User: The target is the DNA-binding protein HU from Mesomycoplasma, possibly just one domain of it. The binder is an 87-residue minibinder.

Target sequence: MTKKELILEIATKTNQTQKNVEEFLESFIKIVTKKISNDEKINISGFGMFVSIRKKARETTYWKTKEVFQVPEQRVPKFKPSKTLKEAVALKNNN

Starting binder: MSEEEEDRLLRVLAATFRAIRLALAEAMFPGGPRARRLYRRLARRGKAEVEEVAEEVAEGGESGTVASFVSTSRSMFRNVLKDDEDQ

Computed backbone of the complex, before any changes:
């Protein structure tokens, strides 16, 4: 599912224009990105939490040549689903 | 945008997810009448939160951005809560 397809589904289900839904989604994305980039956490009740986490610096080996590389500490975005969301997914029988 | 305006916008966006969740409930959580009743109750609380933000915007002279999202959110809640009372 692409962003465009998601916008259409939400617009249809809420009887909104695609333009209004797109503006909503884009604004949401911008704010969440800004906040988690500043080490803030965004919790959406019943859905989940958006955060940034730091992965520790480590060494890794390039499998092809066995050369050792230093991987610096990196910040990565993460989504932590709420219990409600996890339960909703689990109810859809895995056929 | 000021930090205060950003917080109000986030309140509106987060509350509006309750309307979207109710609209998608049949596909996501077909837990029967009890679950549907819970989602409707949560959606009404989300609508109340959006109306509270709308009053703050009217009193505080906020930017048109928050007001635009309030308008969109109100429309979403109207569609998902179809209980014969429109705003």
């Amino acid at each position: 599912m692409t962003k465009k397809e998601l916008i259409l589904e939400i617009a249809t289900k809420t009887n909104q224009t695609q333009k209004n839904v797109e503006e909503f989604l884009e604004s949401f994305i911008k704010i969440v990105t800004k906040k988690i980039s500043n080490d803030e956490k965004i919790n959406i009740s019943g859905f989940g939490m958006f955060v940034s986490i730091r992965k520790k610096a480590r060494e890794t080996t390039y499998w092809k040549t066995k050369e050792v590389f230093q991987v610096p500490e990196q910040r990565v975005p993460k989504f932590k689903p709420s219990k409600t969301l996890k339960e909703a997914v689990a109810l859809k029988n895995n056929n | 945008m000021s930090e205060e305006e950003e917080d109000r916008l986030l309140r509106v966006l987060a509350a509006t997810f309750r309307a979207i969740r109710l609209a998608l409930a049949e596909a996501m959580f077909p837990g029967g009448p009890r679950a549907r009743r819970l989602y409707r109750r949560l959606a009404r609380r989300g609508k109340a939160e959006v109306e509270e933000v709308a009053e703050e915007v009217a009193e505080g002279g906020e930017s048109g951005t928050v007001a635009s999202f309030v308008s969109t959110s109100r429309s979403m809640f109207r569609n998902v809560l179809k209980d014969d009372e429109d705003q």

What is the site like?

Advisor: It spans helices, strands and loops, mixing nonpolar target residues such as I10, F24, F28 and I44 with polar and charged ones. Every structure and binding outcome here is computed from a model rather than measured. Each trial makes swaps in the best binder so far, the working design, and is compared with it.

User: What does N79Q do in the binder's helix 3?

Advisor: The starting design has no reliable placement, so N79's contacts are unknown. The swap is predicted to strengthen binding and is kept. Q79 rests against target T14 and N15, perhaps because its extra methylene provides the reach.

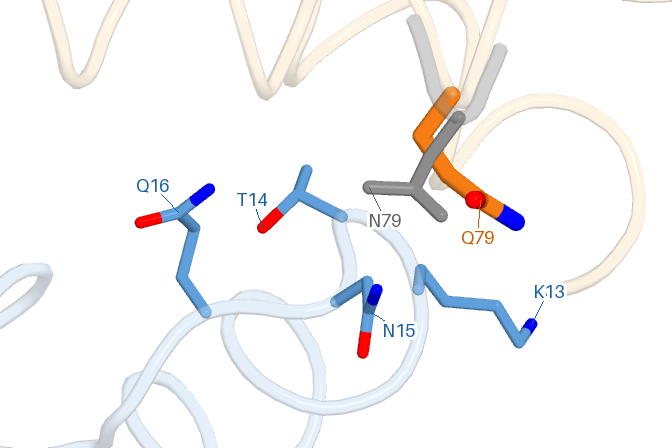
N79Q near target T14 and N15, with the old side chain gray, the new one orange and target residues blue. In every panel, a dashed line is a polar contact in that particular model; the text follows the consensus of the predictions, so the two can differ.

User: And I20S+L24I in helix 1?

Advisor: Binder I20 touches target I10, while L24 meets target E9 and I10. This pair is predicted to weaken binding greatly and is dropped. The binder loses its defined placement. Serine may remove needed nonpolar surface, but the two effects cannot be separated.

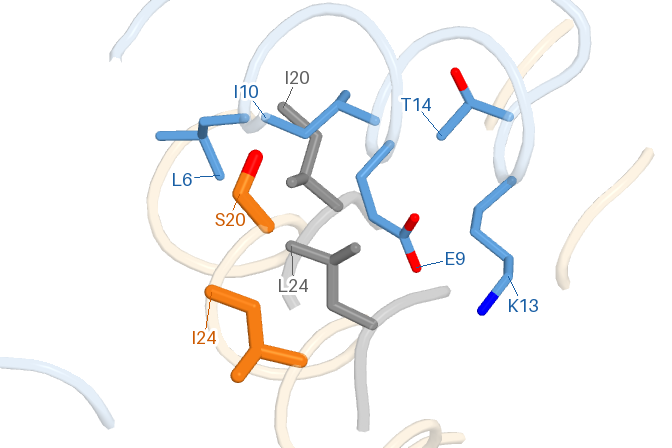
I20S+L24I overlaid on the working design, near target E9 and I10.

User: What about G31H+M76L?

Advisor: Binder G31, in a loop, has no consistent partner; M76, in helix 3, lies against target T14, Q16 and F24. The swaps are predicted to weaken binding sharply, so neither stays. No trustworthy arrangement emerges. The loop may need glycine's flexibility, or branched leucine may fit less well than methionine.

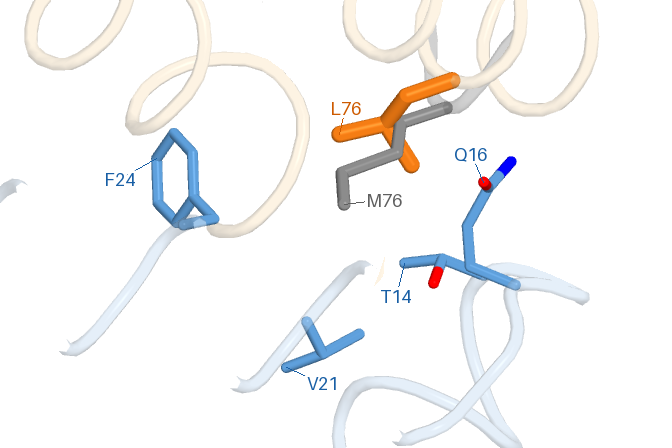
M76L beside target T14, Q16 and F24.

User: How does D7W+M76Y fare?

Advisor: Binder D7, in helix 1, forms a salt bridge with target K35, and M76 touches the same three residues. The combination is predicted to weaken binding severely and is discarded. Its placement is uncertain. Losing the charge pair and crowding position 76 with a ring are both plausible causes.

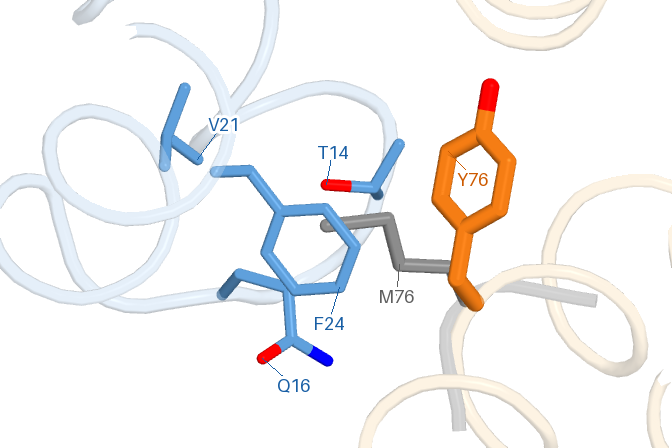
M76Y overlaid on the working design, near target T14, Q16 and F24.

User: What happens with E6K?

Advisor: Binder E6, in helix 1, leans on target K34 and forms a salt bridge with it. Reversing the charge is predicted to weaken binding, so glutamate stays. The variant cannot be placed reliably, probably because an attraction becomes a repulsion between lysines.

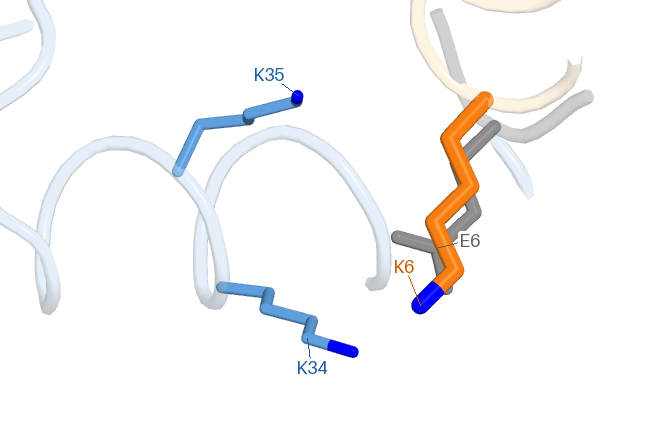
E6K near target K34 and K35.

User: And F17L?

Advisor: Binder F17, in helix 1, sits against target F28 and I44. Leucine is predicted to strengthen binding and joins the working design. It keeps both partners, although binder R21 stops packing against target G46. The smaller nonpolar side chain may fit more easily, but the contacts alone do not explain the gain.

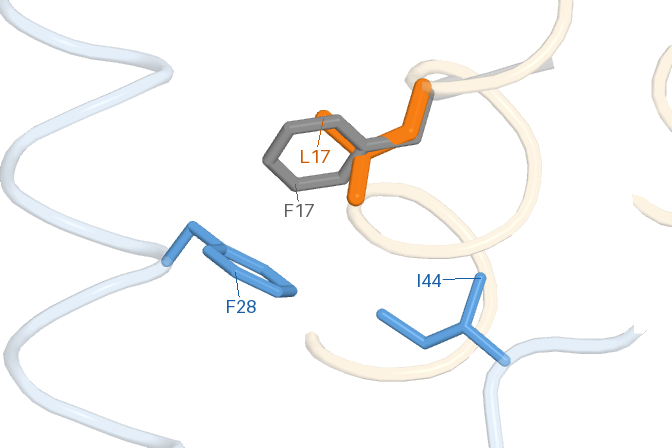
F17L beside target F28 and I44.

User: What comes of L13H+L42H?

Advisor: Binder L13, in helix 1, contacts target F24, S27 and F28; L42, in helix 2, only grazes target G46. Together the swaps are predicted to strengthen binding, and both carry forward. H13 retains those partners and adds a hydrogen bond to target S27, while H42 has no consistent contact. Target F24 gains binder L17 and I20 as partners and loses T72. Histidine's combination of packing and hydrogen bonding may suit position 13, though this trial does not isolate it.

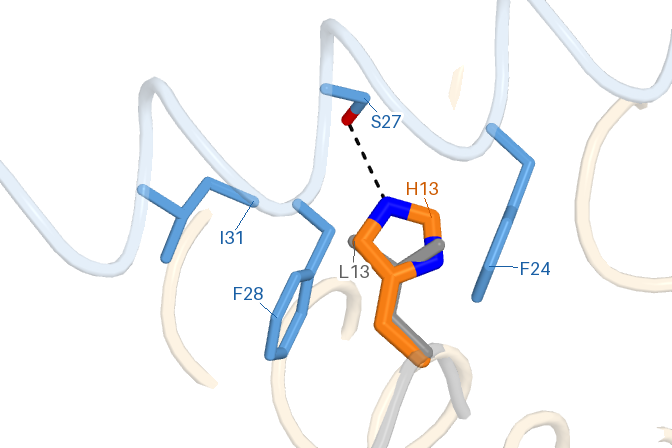
L13H among target F24, S27 and F28.

User: What does L24K do?

Advisor: In the working design, binder L24 now lies against target E9 and K13. Lysine is predicted to weaken binding greatly and is rejected. No dependable placement remains. Despite the nearby glutamate, a positive charge may be unwelcome beside target K13, and leucine's packing may be missed.

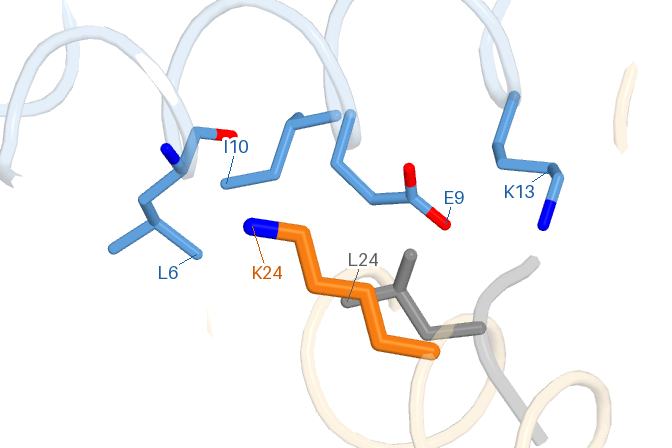
L24K overlaid on the working design, near target E9, I10 and K13.

User: And D7E+L24V?

Advisor: Binder D7 pairs with target K35 while sitting near the like-charged target E40; L24 touches target E9 and K13. These swaps are predicted to weaken binding and are left out. E7 keeps both charge relationships, whereas V24 reaches only target K13. Valine's shorter reach is a likely cause, though E7 could contribute.

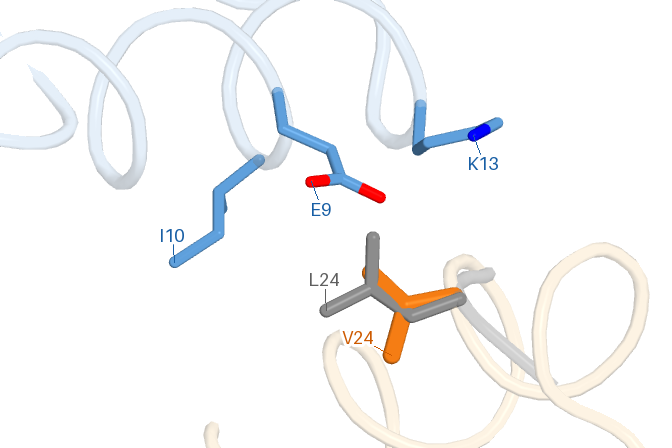
L24V near target E9, I10 and K13.

User: How about A14Q+R21M, both in helix 1?

Advisor: Binder A14 just brushes target I44. Binder R21 hydrogen-bonds to the backbone of target S45 and G46 and rests on the latter. The pair is predicted to strengthen binding and is adopted. Q14 meets target I42 and I44, and M21 meets target F47. Binder L17 trades target F24 for F47, R18 bonds to the target S45 backbone, and L38 reaches target T84. Fuller coverage of the nonpolar strand residues probably helps, with neither swap earning sole credit.

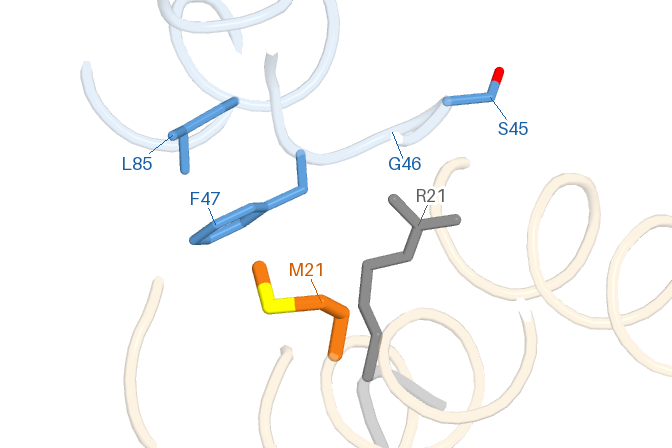
R21M near target S45, G46 and F47.

User: What follows from R18S+F69Y?

Advisor: Binder R18 makes that backbone hydrogen bond, and F69, in helix 3, lies along target E23, F24 and S27. The swaps are predicted to weaken binding, leaving the working design unchanged. S18 has no stable partner; Y69 bonds to the target E23 backbone and still touches the other two. Binder Q14 loses target I44, L17 shifts from target F47 back to F24, and F29 gains target V89. A looser hold on the strands may outweigh the additions.

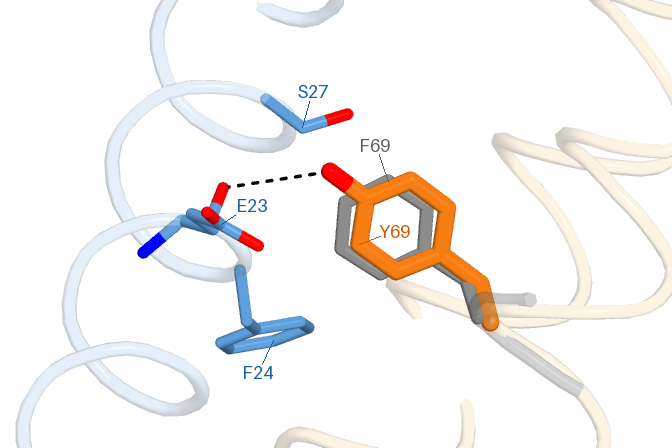
F69Y beside target E23, F24 and S27.

User: And I20Y?

Advisor: Binder I20 nestles against target I10 and F24. Tyrosine is predicted to weaken binding sharply, so isoleucine remains. Y20 keeps both partners, binder M28 gains target E9, and binder T72 and S73 gain target F24. These contacts do not explain the decline; the bulky, polar-tipped ring may strain the fit.

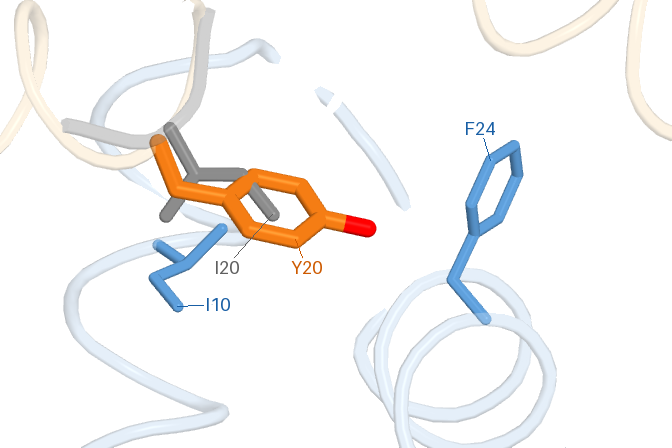
I20Y beside target I10 and F24.

User: What about L24T+R45L?

Advisor: Binder L24 currently touches target E9 and I10, while R45, in helix 2, skims target S45. This combination is predicted to weaken binding greatly and is set aside. The binder's position becomes uncertain. Small, polar threonine may pack poorly, consistent with the other trials at position 24, but R45L could also matter.

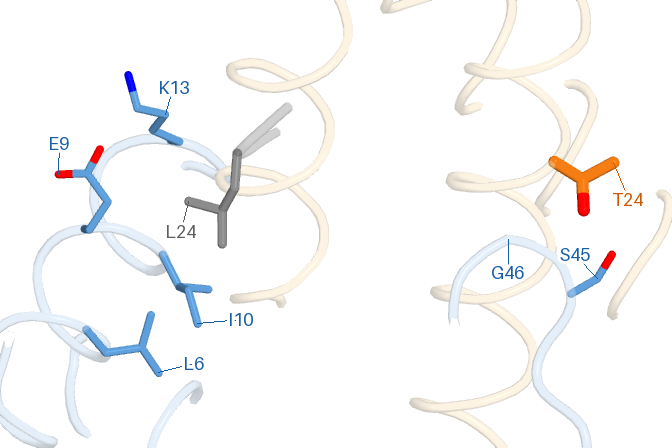
L24T overlaid on the working design, with target E9, I10, K13 and S45.

User: How does H13Q turn out?

Advisor: Binder H13 contacts target F24, S27 and F28 and hydrogen-bonds to the serine. Glutamine is predicted to weaken binding severely and is not kept. No convincing placement results. Since glutamine can also hydrogen-bond, and leucine allows a defined placement earlier, this spot probably needs a good packing surface first.

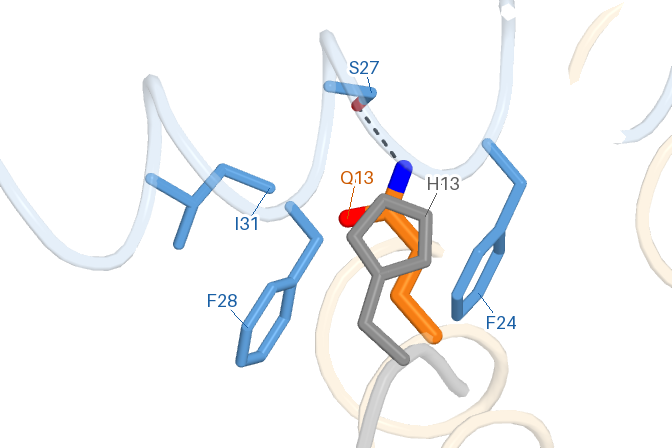
H13Q among target F24, S27 and F28.

User: And F29W+V80F?

Advisor: Binder F29, in a loop, rests on target A88; V80, in helix 3, lightly touches target K13 and T14. Enlarging both is predicted to weaken binding, so neither swap carries forward. W29 meets target K92 instead, and F80 contacts target T14, which binder Q79 loses. Binder L24 trades target I10 for K13. The larger rings may displace useful contacts.

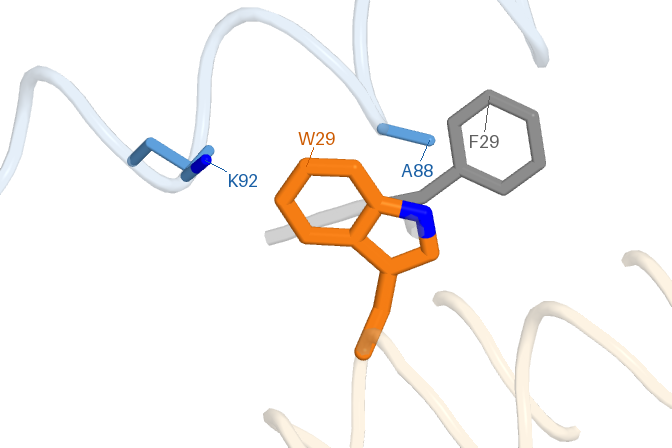
F29W near target A88 and K92, with the earlier binder overlaid on the variant.

User: What does A27D+F69H do?

Advisor: Binder A27, in a loop, scarcely reaches target E9 and K13, and F69 lies along target E23, F24 and S27. The pair is predicted to strengthen binding and enters the working design. D27 forms a salt bridge with target K13, H69 retains only target E23, and binder L24 moves from target I10 to K13. The new charge pair is a plausible reason, although neither swap is tested alone.

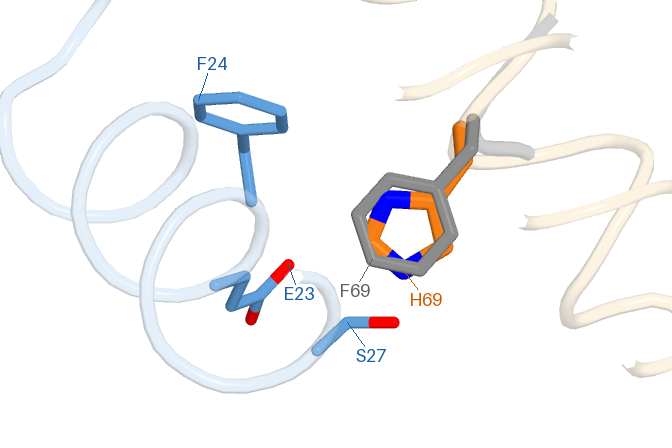
F69H near target E23, F24 and S27.

User: Which design is best overall?

Advisor: The one carrying L13H+A14Q+F17L+R21M+A27D+L42H+F69H+N79Q. Together these swaps are predicted to strengthen binding greatly over the start, with a confidently modelled interface.

Final binder: MSEEEEDRLLRVHQATLRAIMLALAEDMFPGGPRARRLYRRHARRGKAEVEEVAEEVAEGGESGTVASHVSTSRSMFRQVLKDDEDQ

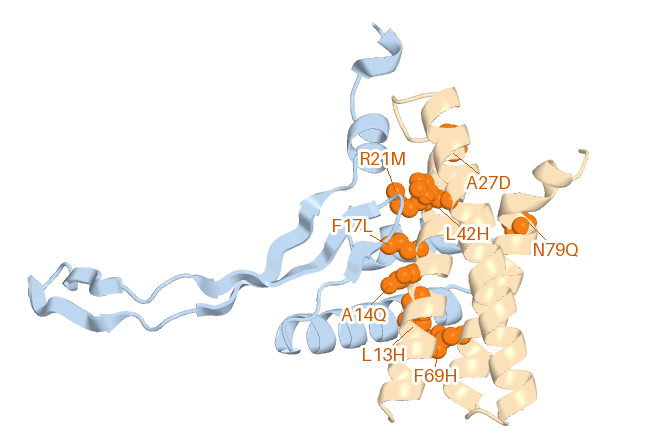
The whole final complex, with the target pale blue, the binder pale orange and side chains that differ from the start as orange spheres.

User: What does this target want from a binder?

Advisor: The predictions favor moderately sized nonpolar side chains along binder helix 1: L9 and L10 against target I31, L17 and M21 around target F47, I20 against target I10 and F24, and L24 beside target K13. Polar residues fit among them where they pack or hydrogen-bond, as H13 does at target S27, Q14 at target I44, and R18 at the target S45 backbone. Acidic binder residues E6, D7 and D27 match target K34, K35 and K13, respectively.

The other helices extend the modelled interface. Binder L38, Y39 and H42 gather around target T84, with H42 now hydrogen-bonding to it, while the long, flexible M76 and Q79 cover target T14.

The predictions argue against lysine at binder position 6 or 24, tyrosine at 20 and glutamine at 13. More tentatively, because the evidence comes from paired swaps, they favor keeping binder R18 and M76, avoiding isoleucine, valine and threonine at 24, and avoiding extra bulk at 29 and 80.